Designing an antibody against a putative anti-sigma-factor antagonist

The target is a putative anti-sigma-factor antagonist from Megalodesulfovibrio gigas, possibly one domain of it. The site is mostly helical, with adjoining loops.

Target sequence: MVTHRLVMTENIVAATVSALRQAAEQAMDSGATRLQLDLARVQDLDSVGLSVLIGISMSLQRAGGALELYNVRDEVFDIIHSMRLDKHFQVHRFPTERDATSS

Starting antibody Fv: VH: QVQLVQSGAEVKKPGASVKVSCKASGYTSTYRFIGWFRQAPGQGLEWIGDIALNSGYTNYNEIFKGKATMTADTSTNTAYMELSSLRSEDTAVYYCSRISFIDPEYYWGQGTLVTVSS VL: DIQMTQRPDSLSASVGDRVTMSCKSSQSLQLGDSSINLLTWYQQKPGQPPKLLIYWADNRASGVPDRFSGSGSGTDFTFTISSLQPEDIATYYCQNFLSIPLTFGQGTKVEIK

Modelled complex:
Amino acid sequence: MVTHRLVMTENIVAATVSALRQAAEQAMDSGATRLQLDLARVQDLDSVGLSVLIGISMSLQRAGGALELYNVRDEVFDIIHSMRLDKHFQVHRFPTERDATSS
Amino acid sequence: QVQLVQSGAEVKKPGASVKVSCKASGYTSTYRFIGWFRQAPGQGLEWIGDIALNSGYTNYNEIFKGKATMTADTSTNTAYMELSSLRSEDTAVYYCSRISFIDPEYYWGQGTLVTVSS
Amino acid sequence: DIQMTQRPDSLSASVGDRVTMSCKSSQSLQLGDSSINLLTWYQQKPGQPPKLLIYWADNRASGVPDRFSGSGSGTDFTFTISSLQPEDIATYYCQNFLSIPLTFGQGTKVEIK
Repeated sequence: MVTHRLVMTENIVAATVSALRQAAEQAMDSGATRLQLDLARVQDLDSVGLSVLIGISMSLQRAGGALELYNVRDEVFDIIHSMRLDKHFQVHRFPTERDATSS
Repeated sequence: QVQLVQSGAEVKKPGASVKVSCKASGYTSTYRFIGWFRQAPGQGLEWIGDIALNSGYTNYNEIFKGKATMTADTSTNTAYMELSSLRSEDTAVYYCSRISFIDPEYYWGQGTLVTVSS
Repeated sequence: DIQMTQRPDSLSASVGDRVTMSCKSSQSLQLGDSSINLLTWYQQKPGQPPKLLIYWADNRASGVPDRFSGSGSGTDFTFTISSLQPEDIATYYCQNFLSIPLTFGQGTKVEIK
């Protein structure tokens, strides 16, 4: 099992998702079966972006691996959760000051 | 421009083996899985299995386990499928395809006719 | 294994007609409890490899004319050609893309009257 980590610098939306598609394909071509996406800078996800994430996840599962999402902000998590895809993706939410100090 | 180019037609006798190749032609950095399918004359499509070119990880349709063996050569971007113990019902066109969930672009090989007759 | 059943086996229609065919799966093709259904439609002309037309039940592949459309969810799917053209003579296949084995329907053959 080979793990590759990608730090996202753009939102995962139609206008910008081609870079993610290319980077993920290159990682899998180079042997990655587990892909860890750092979404700390990602504030938006649209239906096209979501379709790319699903495609990456299915491809990795076929290779015996997984897609993992890290530092997922509330805005993006709400989209994933509203579509009930949070059980399909391994999602790790972005910790906030509120999570650490209040209820 | 990417194409999948398959090896040529084969005529085999029952009990023989055949190895079909599938090579990416043109340039690409972006494909991952090669799927294998067959279509007997006048019939529908059957999925045989797929292979990840980067790792060699395979998924087989259970009915082809022991019949088909898929391999890959990452240095030449070539996938192979070997069929053993050929029978007349193995006569079919065998296709390779890029299986992709990520990219709706679509690449199929031209097909390889394997004819099994005595 | 997920069985895929297409109806009808064949049909004949005139140029300009609206053509509809169905595909039924023995198990749901829904990805988890999401709105996504992993069902693919292909066109195959004699002597040619299959060509992808529709992915995820209702998304047209790049370069596919808008007269081709898909719909449905769960176990029941429909493929439509809104105005049949002469070049649409082919056999159309649905395919389970949710789980292995990747199973196909038996096909619907479309002919021009």

Antibody residues are marked HC (heavy chain) or LC (light chain) and numbered sequentially along each chain; unmarked residues are the target's. Every structure and outcome here comes from prediction, with nothing measured in an assay. Each step modifies the incumbent, the best design so far. The starting antibody has no reliably predicted binding position.

1. What does HC Y57→R + LC S34→R + LC L102→S do in loops H2, L1 and L3? Predicted affinity falls. Neither version docks convincingly, so contacts offer no explanation, and the start remains the incumbent.

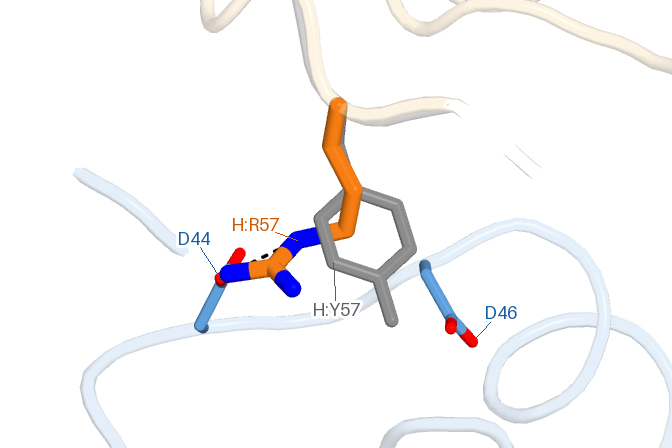
HC Y57→R near target D44 and D46, with the old binder laid onto the new pose; old side chains are gray, new ones orange and target residues blue. The close-ups each come from a single predicted structure, whose polar contacts are dashed; the text follows the consensus of the predictions, so the two can differ.

2. How does HC Y31→G + LC L31→Y + LC I100→L, in H1, L1 and L3, fare? The modelled interaction gets stronger, and all three carry forward. A defined pose appears: the HC G31 backbone hydrogen-bonds to D29, LC L100 rests against R62, and LC Y31 lies on I54, M58, L85 and H88. That largely hydrophobic patch plausibly suits an aromatic ring.

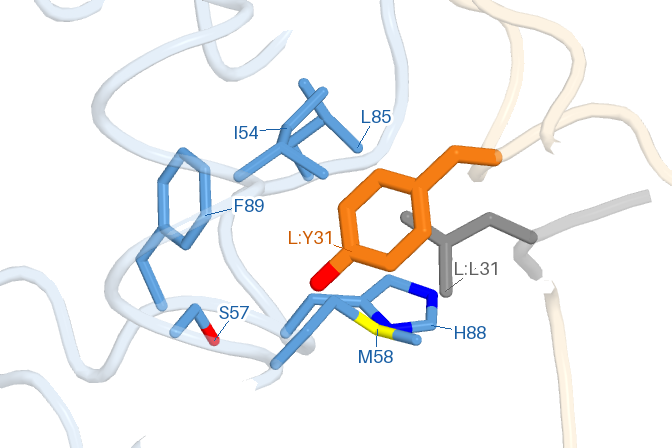
LC L31→Y with target I54, M58, L85 and H88.

3. What follows from HC R32→P + HC F101→L + LC Y31→G? Predicted affinity falls sharply, and the pose becomes uncertain. In the incumbent, HC R32 forms a salt bridge with E25, and HC F101, in H3, covers G55, M58 and R62. Removing that charge and two rings probably costs several anchors at once.

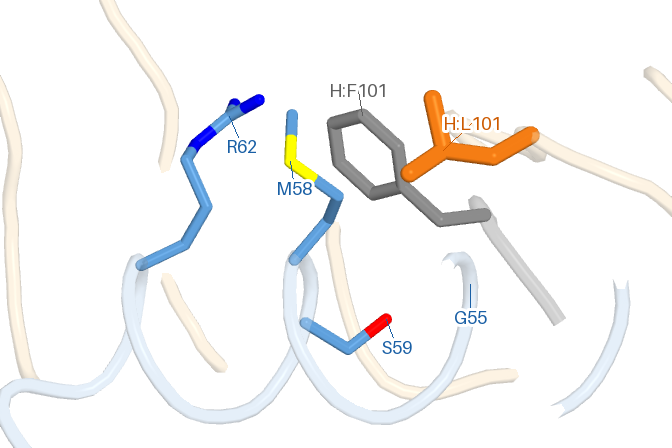
HC F101→L, overlaid on the earlier pose, with target G55, M58 and R62.

4. What about HC I102→E + LC Y31→L + LC S34→W? This is expected to hurt badly, and no dependable pose remains. HC I102 ordinarily nestles among R21, E25, M28, I56 and S59, where glutamate might be repelled by E25. Tryptophan may also crowd the spot where LC S34 grazes I54, M83 and L85.

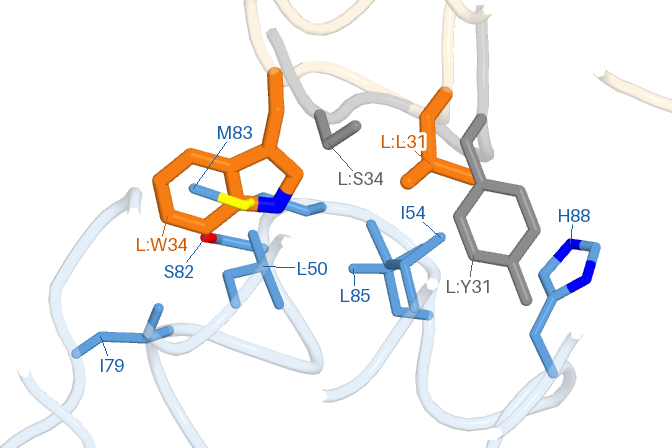
LC Y31→L + LC S34→W, overlaid on the earlier pose, with target I54, M83 and L85.

5. How does the model respond to HC G31→K + HC F101→D + LC Y31→H? The modelled interaction gets much weaker, with no settled placement. Both rings that lay against M58 give way to smaller, more polar groups, likely a poor match for methionine.

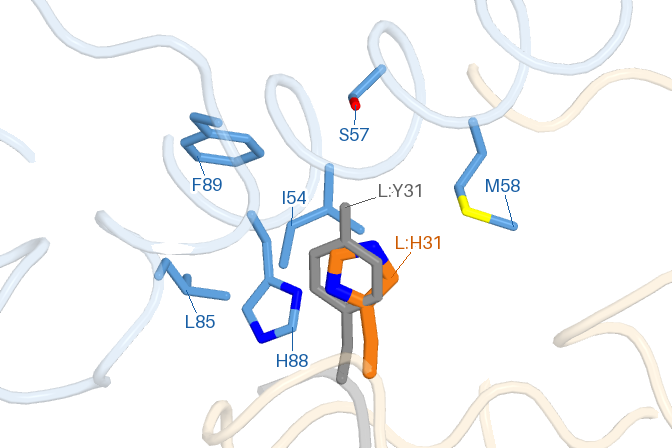
LC Y31→H with target I54, M58, L85 and H88.

6. What happens with HC G31→P + HC D50→Y? Predicted affinity drops, and docking is again unclear. Tyrosine cannot reproduce the salt bridge from HC D50, in H2, to R62. Proline restricts the backbone that bonded to D29, so either substitution could be responsible.

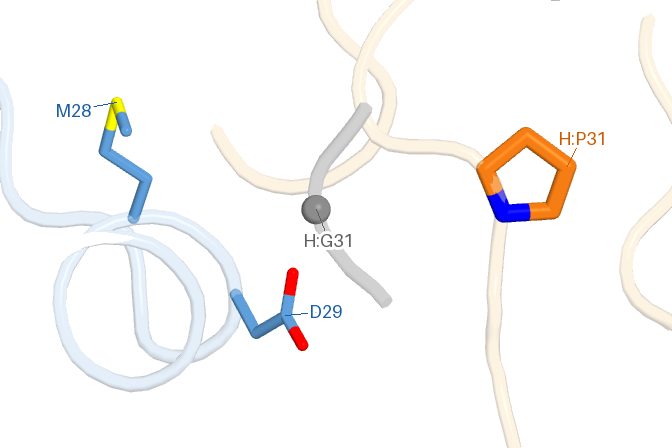
HC G31→P, overlaid on the earlier pose, with target M28 and D29.

7. What is the effect of HC Y57→I + LC Y31→L + LC G32→S? It is expected to hurt, leaving no trustworthy pose. HC Y57 had spanned R62, A63 and G64, while LC G32 skimmed M83, R84, L85 and H88. Branched side chains may replace the two flat tyrosines poorly.

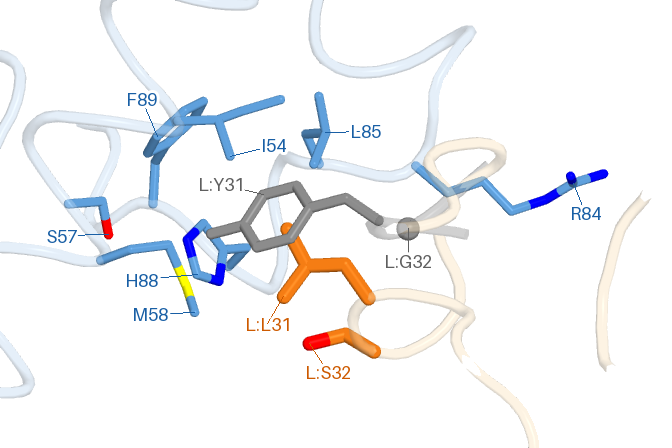
LC Y31→L + LC G32→S with target I54, M58, R84 and L85.

8. And HC Y57→Q + HC N59→Y + LC Y31→H? Predicted affinity falls steeply, and the model cannot place the antibody securely. The HC N59 amide, which hydrogen-bonded to the R62 backbone, is gone. Every replacement of LC Y31 has accompanied a lost pose, suggesting it matters, though it never changes alone.

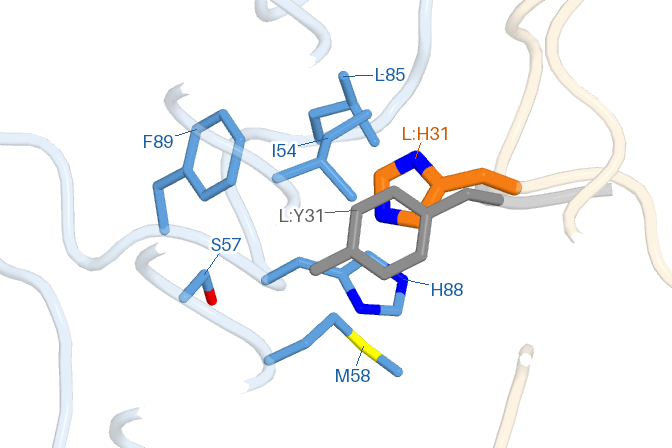
LC Y31→H, overlaid on the earlier pose, with target I54, M58, L85 and H88.

9. What does HC T30→N + HC N54→G + LC D33→G do in H1, H2 and L1? Predicted affinity rises, making this the incumbent. LC G33 keeps a backbone hydrogen bond with M83 but gives up the aspartate's salt bridge to R84. HC N30 and HC G54 only brush the target, and HC G31 loses its bond to D29. LC Y31 gains a hydrogen bond to S57, and HC I102 shifts from S59 to G55. These trades do not clearly explain the gain.

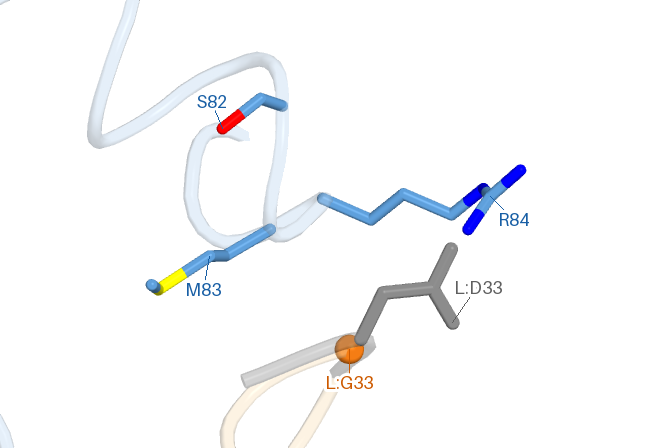
LC D33→G with target S82, M83 and R84.

10. How does HC G54→A + HC Y57→N, both in H2, compare? The modelled interaction gets weaker. Alanine makes the same faint contacts as glycine. HC N57 bonds to the R62 backbone and still meets A63, but leaves G64. Lost ring coverage may outweigh the added hydrogen bond.

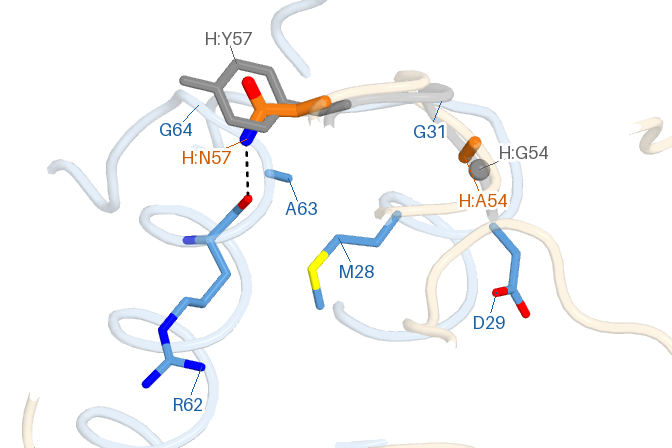
HC G54→A + HC Y57→N with target M28, D29, R62, A63 and G64.

11. What comes of HC Y57→F + LC L100→D? The pair is expected to help, and both are kept. HC F57 retains a ring over A63 and G64, while HC N59 now leans on R62. LC D100 turns simple packing against R62 into a salt bridge. A second carboxylate beside this arginine, joining HC D50, is a likely source of the gain.

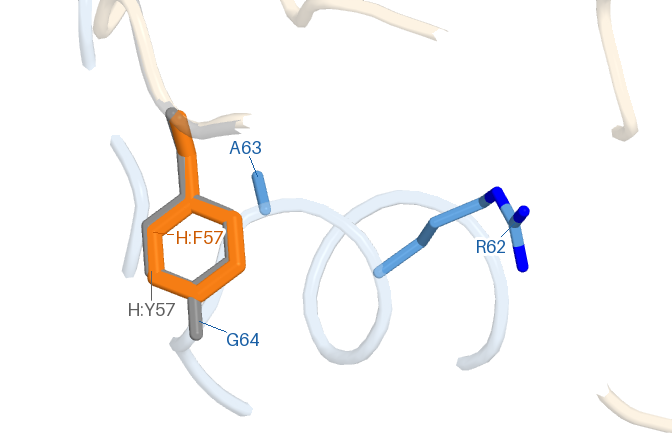
HC Y57→F with target R62, A63 and G64.

12. Where does HC L53→P + HC F57→H + HC D103→F lead? Predicted affinity is about unchanged, so the incumbent stays. HC 53 makes no lasting contact either way. HC H57 preserves ring packing on A63 and G64 and bonds to the R62 backbone. HC F103 removes a negative charge near E25 and meets R21, yet the set brings no net benefit.

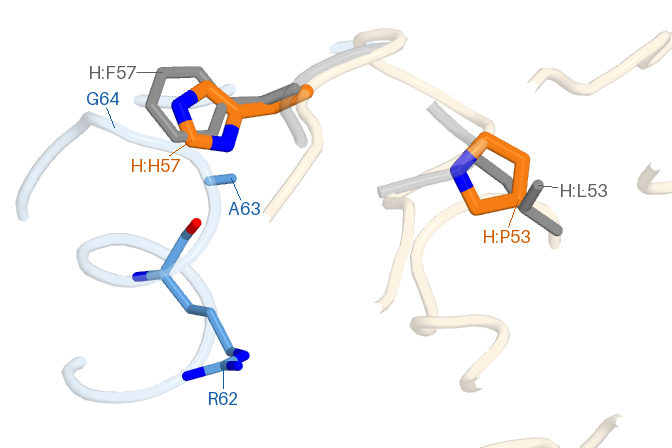
HC L53→P + HC F57→H with target R62, A63 and G64.

13. What about HC D103→F + LC S34→T + LC D100→L? Predicted affinity falls. HC F103 lies against R21 and E25, and LC T34 against L85, but LC L100 can only pack on R62. The missing salt bridge seems the likeliest cost.

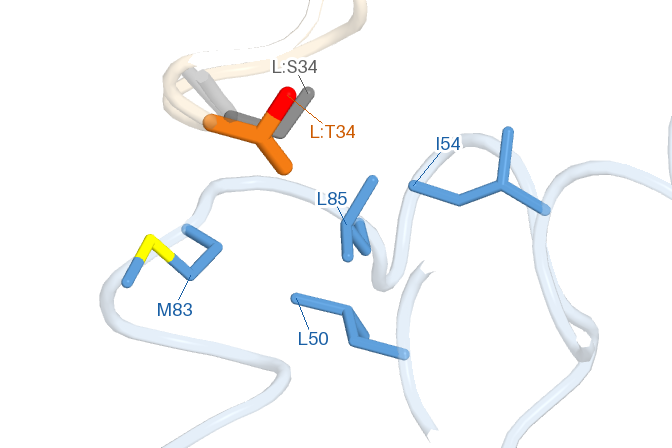
LC S34→T with target I54, M83 and L85.

14. How does HC F33→G + HC D50→R + LC L102→N fare? The modelled interaction gets far weaker. HC G33 abandons the ring's contacts with S59 and R62, while LC 102 remains marginal. HC R50 puts a positive charge beside R62 where a salt bridge stood, and HC N59 loses its hold there. Repulsion is the leading suspect.

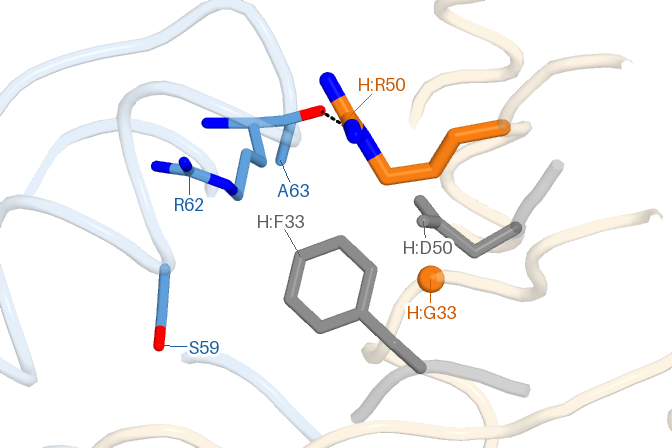
HC F33→G + HC D50→R with target S59, R62 and A63.

15. What does LC L38→W + LC D100→N do? It is expected to hurt. In L1, tryptophan extends the leucine's M58 contact to I54 and G55. LC N100, however, offers R62 only a neutral hydrogen bond. As in step 13, extra packing apparently fails to repay the lost charge.

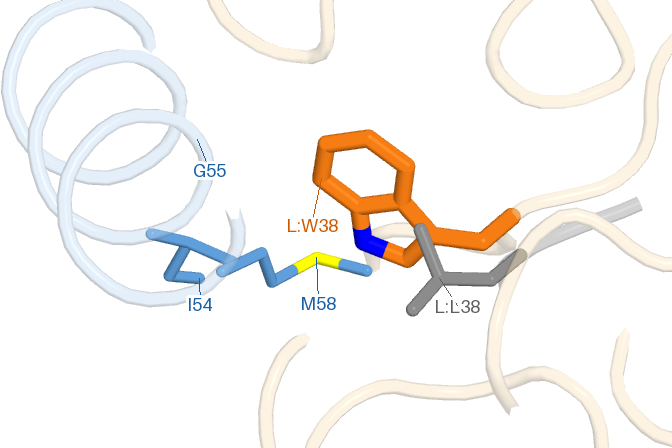
LC L38→W with target I54, G55 and M58.

16. What follows from HC D50→N + HC F101→L + LC G33→W? Predicted affinity falls a long way. LC W33 adds packing on M83 and R84, but HC N50 scarcely reaches R62, and HC L101 retains only G55 and M58. HC N59 also lets go of R62, and HC R32 loses its E25 salt bridge. The eroded polar network probably dominates.

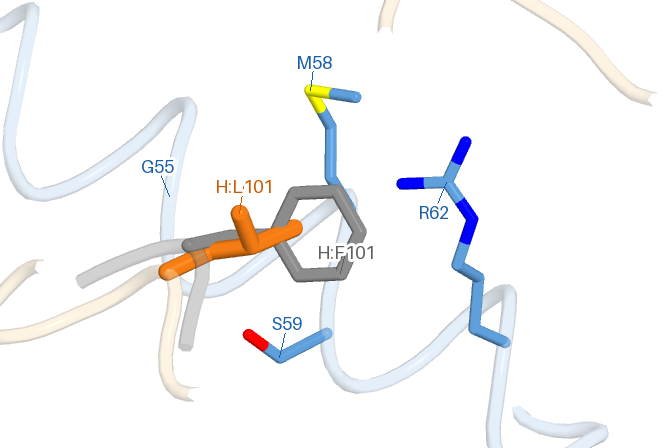
HC F101→L with target G55, M58 and R62.

17. What happens with HC F33→G + HC P104→N + LC S34→T? The modelled interaction gets stronger, and all three are retained. LC T34, with its extra methyl, settles against M83 and L85. Neither HC G33 nor HC N104, in H3, touches the target steadily. Removing the ring may let H2 approach: as in step 14, HC A52 meets A63 and HC S55 bonds to its backbone. HC F101 and HC I102 shed some contacts, but both R62 salt bridges survive, unlike in steps 13 and 14.

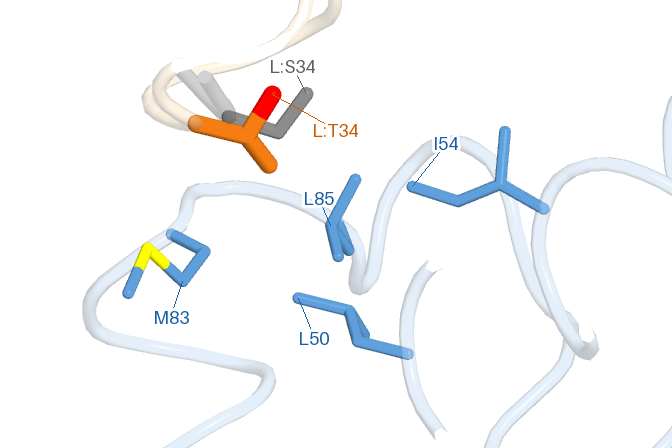
LC S34→T with target I54, M83 and L85.

Step 17 gives the best design overall, with a confidently modelled interface and a predicted interaction far stronger than the start's.

Final sequence: VH: QVQLVQSGAEVKKPGASVKVSCKASGYTSNGRGIGWFRQAPGQGLEWIGDIALGSGFTNYNEIFKGKATMTADTSTNTAYMELSSLRSEDTAVYYCSRISFIDNEYYWGQGTLVTVSS VL: DIQMTQRPDSLSASVGDRVTMSCKSSQSLQYGGTSINLLTWYQQKPGQPPKLLIYWADNRASGVPDRFSGSGSGTDFTFTISSLQPEDIATYYCQNFLSDPLTFGQGTKVEIK

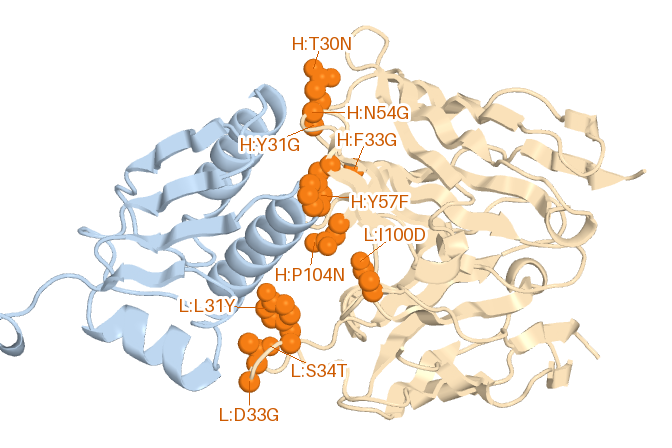
The final complex, with the target pale blue, the binder pale orange and side chains differing from the start as orange spheres.

Since substitutions always came in groups, individual preferences are inferences. Around R62, the predictions favor carboxylates at HC 50 and LC 100, supported by the HC N59 amide. They also favor HC R32 opposite E25, and a ring at HC 57 over A63 and G64.

On the hydrophobic surface, they favor LC Y31 against I54, L85 and H88, HC F101 against G55 and M58, and aliphatic HC I102 near I56. LC L38 and LC W56 complete this packing. Small residues suit HC 31, HC 33 and HC 54, as do LC G33 and LC T34 beside M83.

The predictions argue against neutralizing or reversing the charges facing R62, putting acids at HC 101 or HC 102, replacing LC Y31, and trading salt bridges for bulk.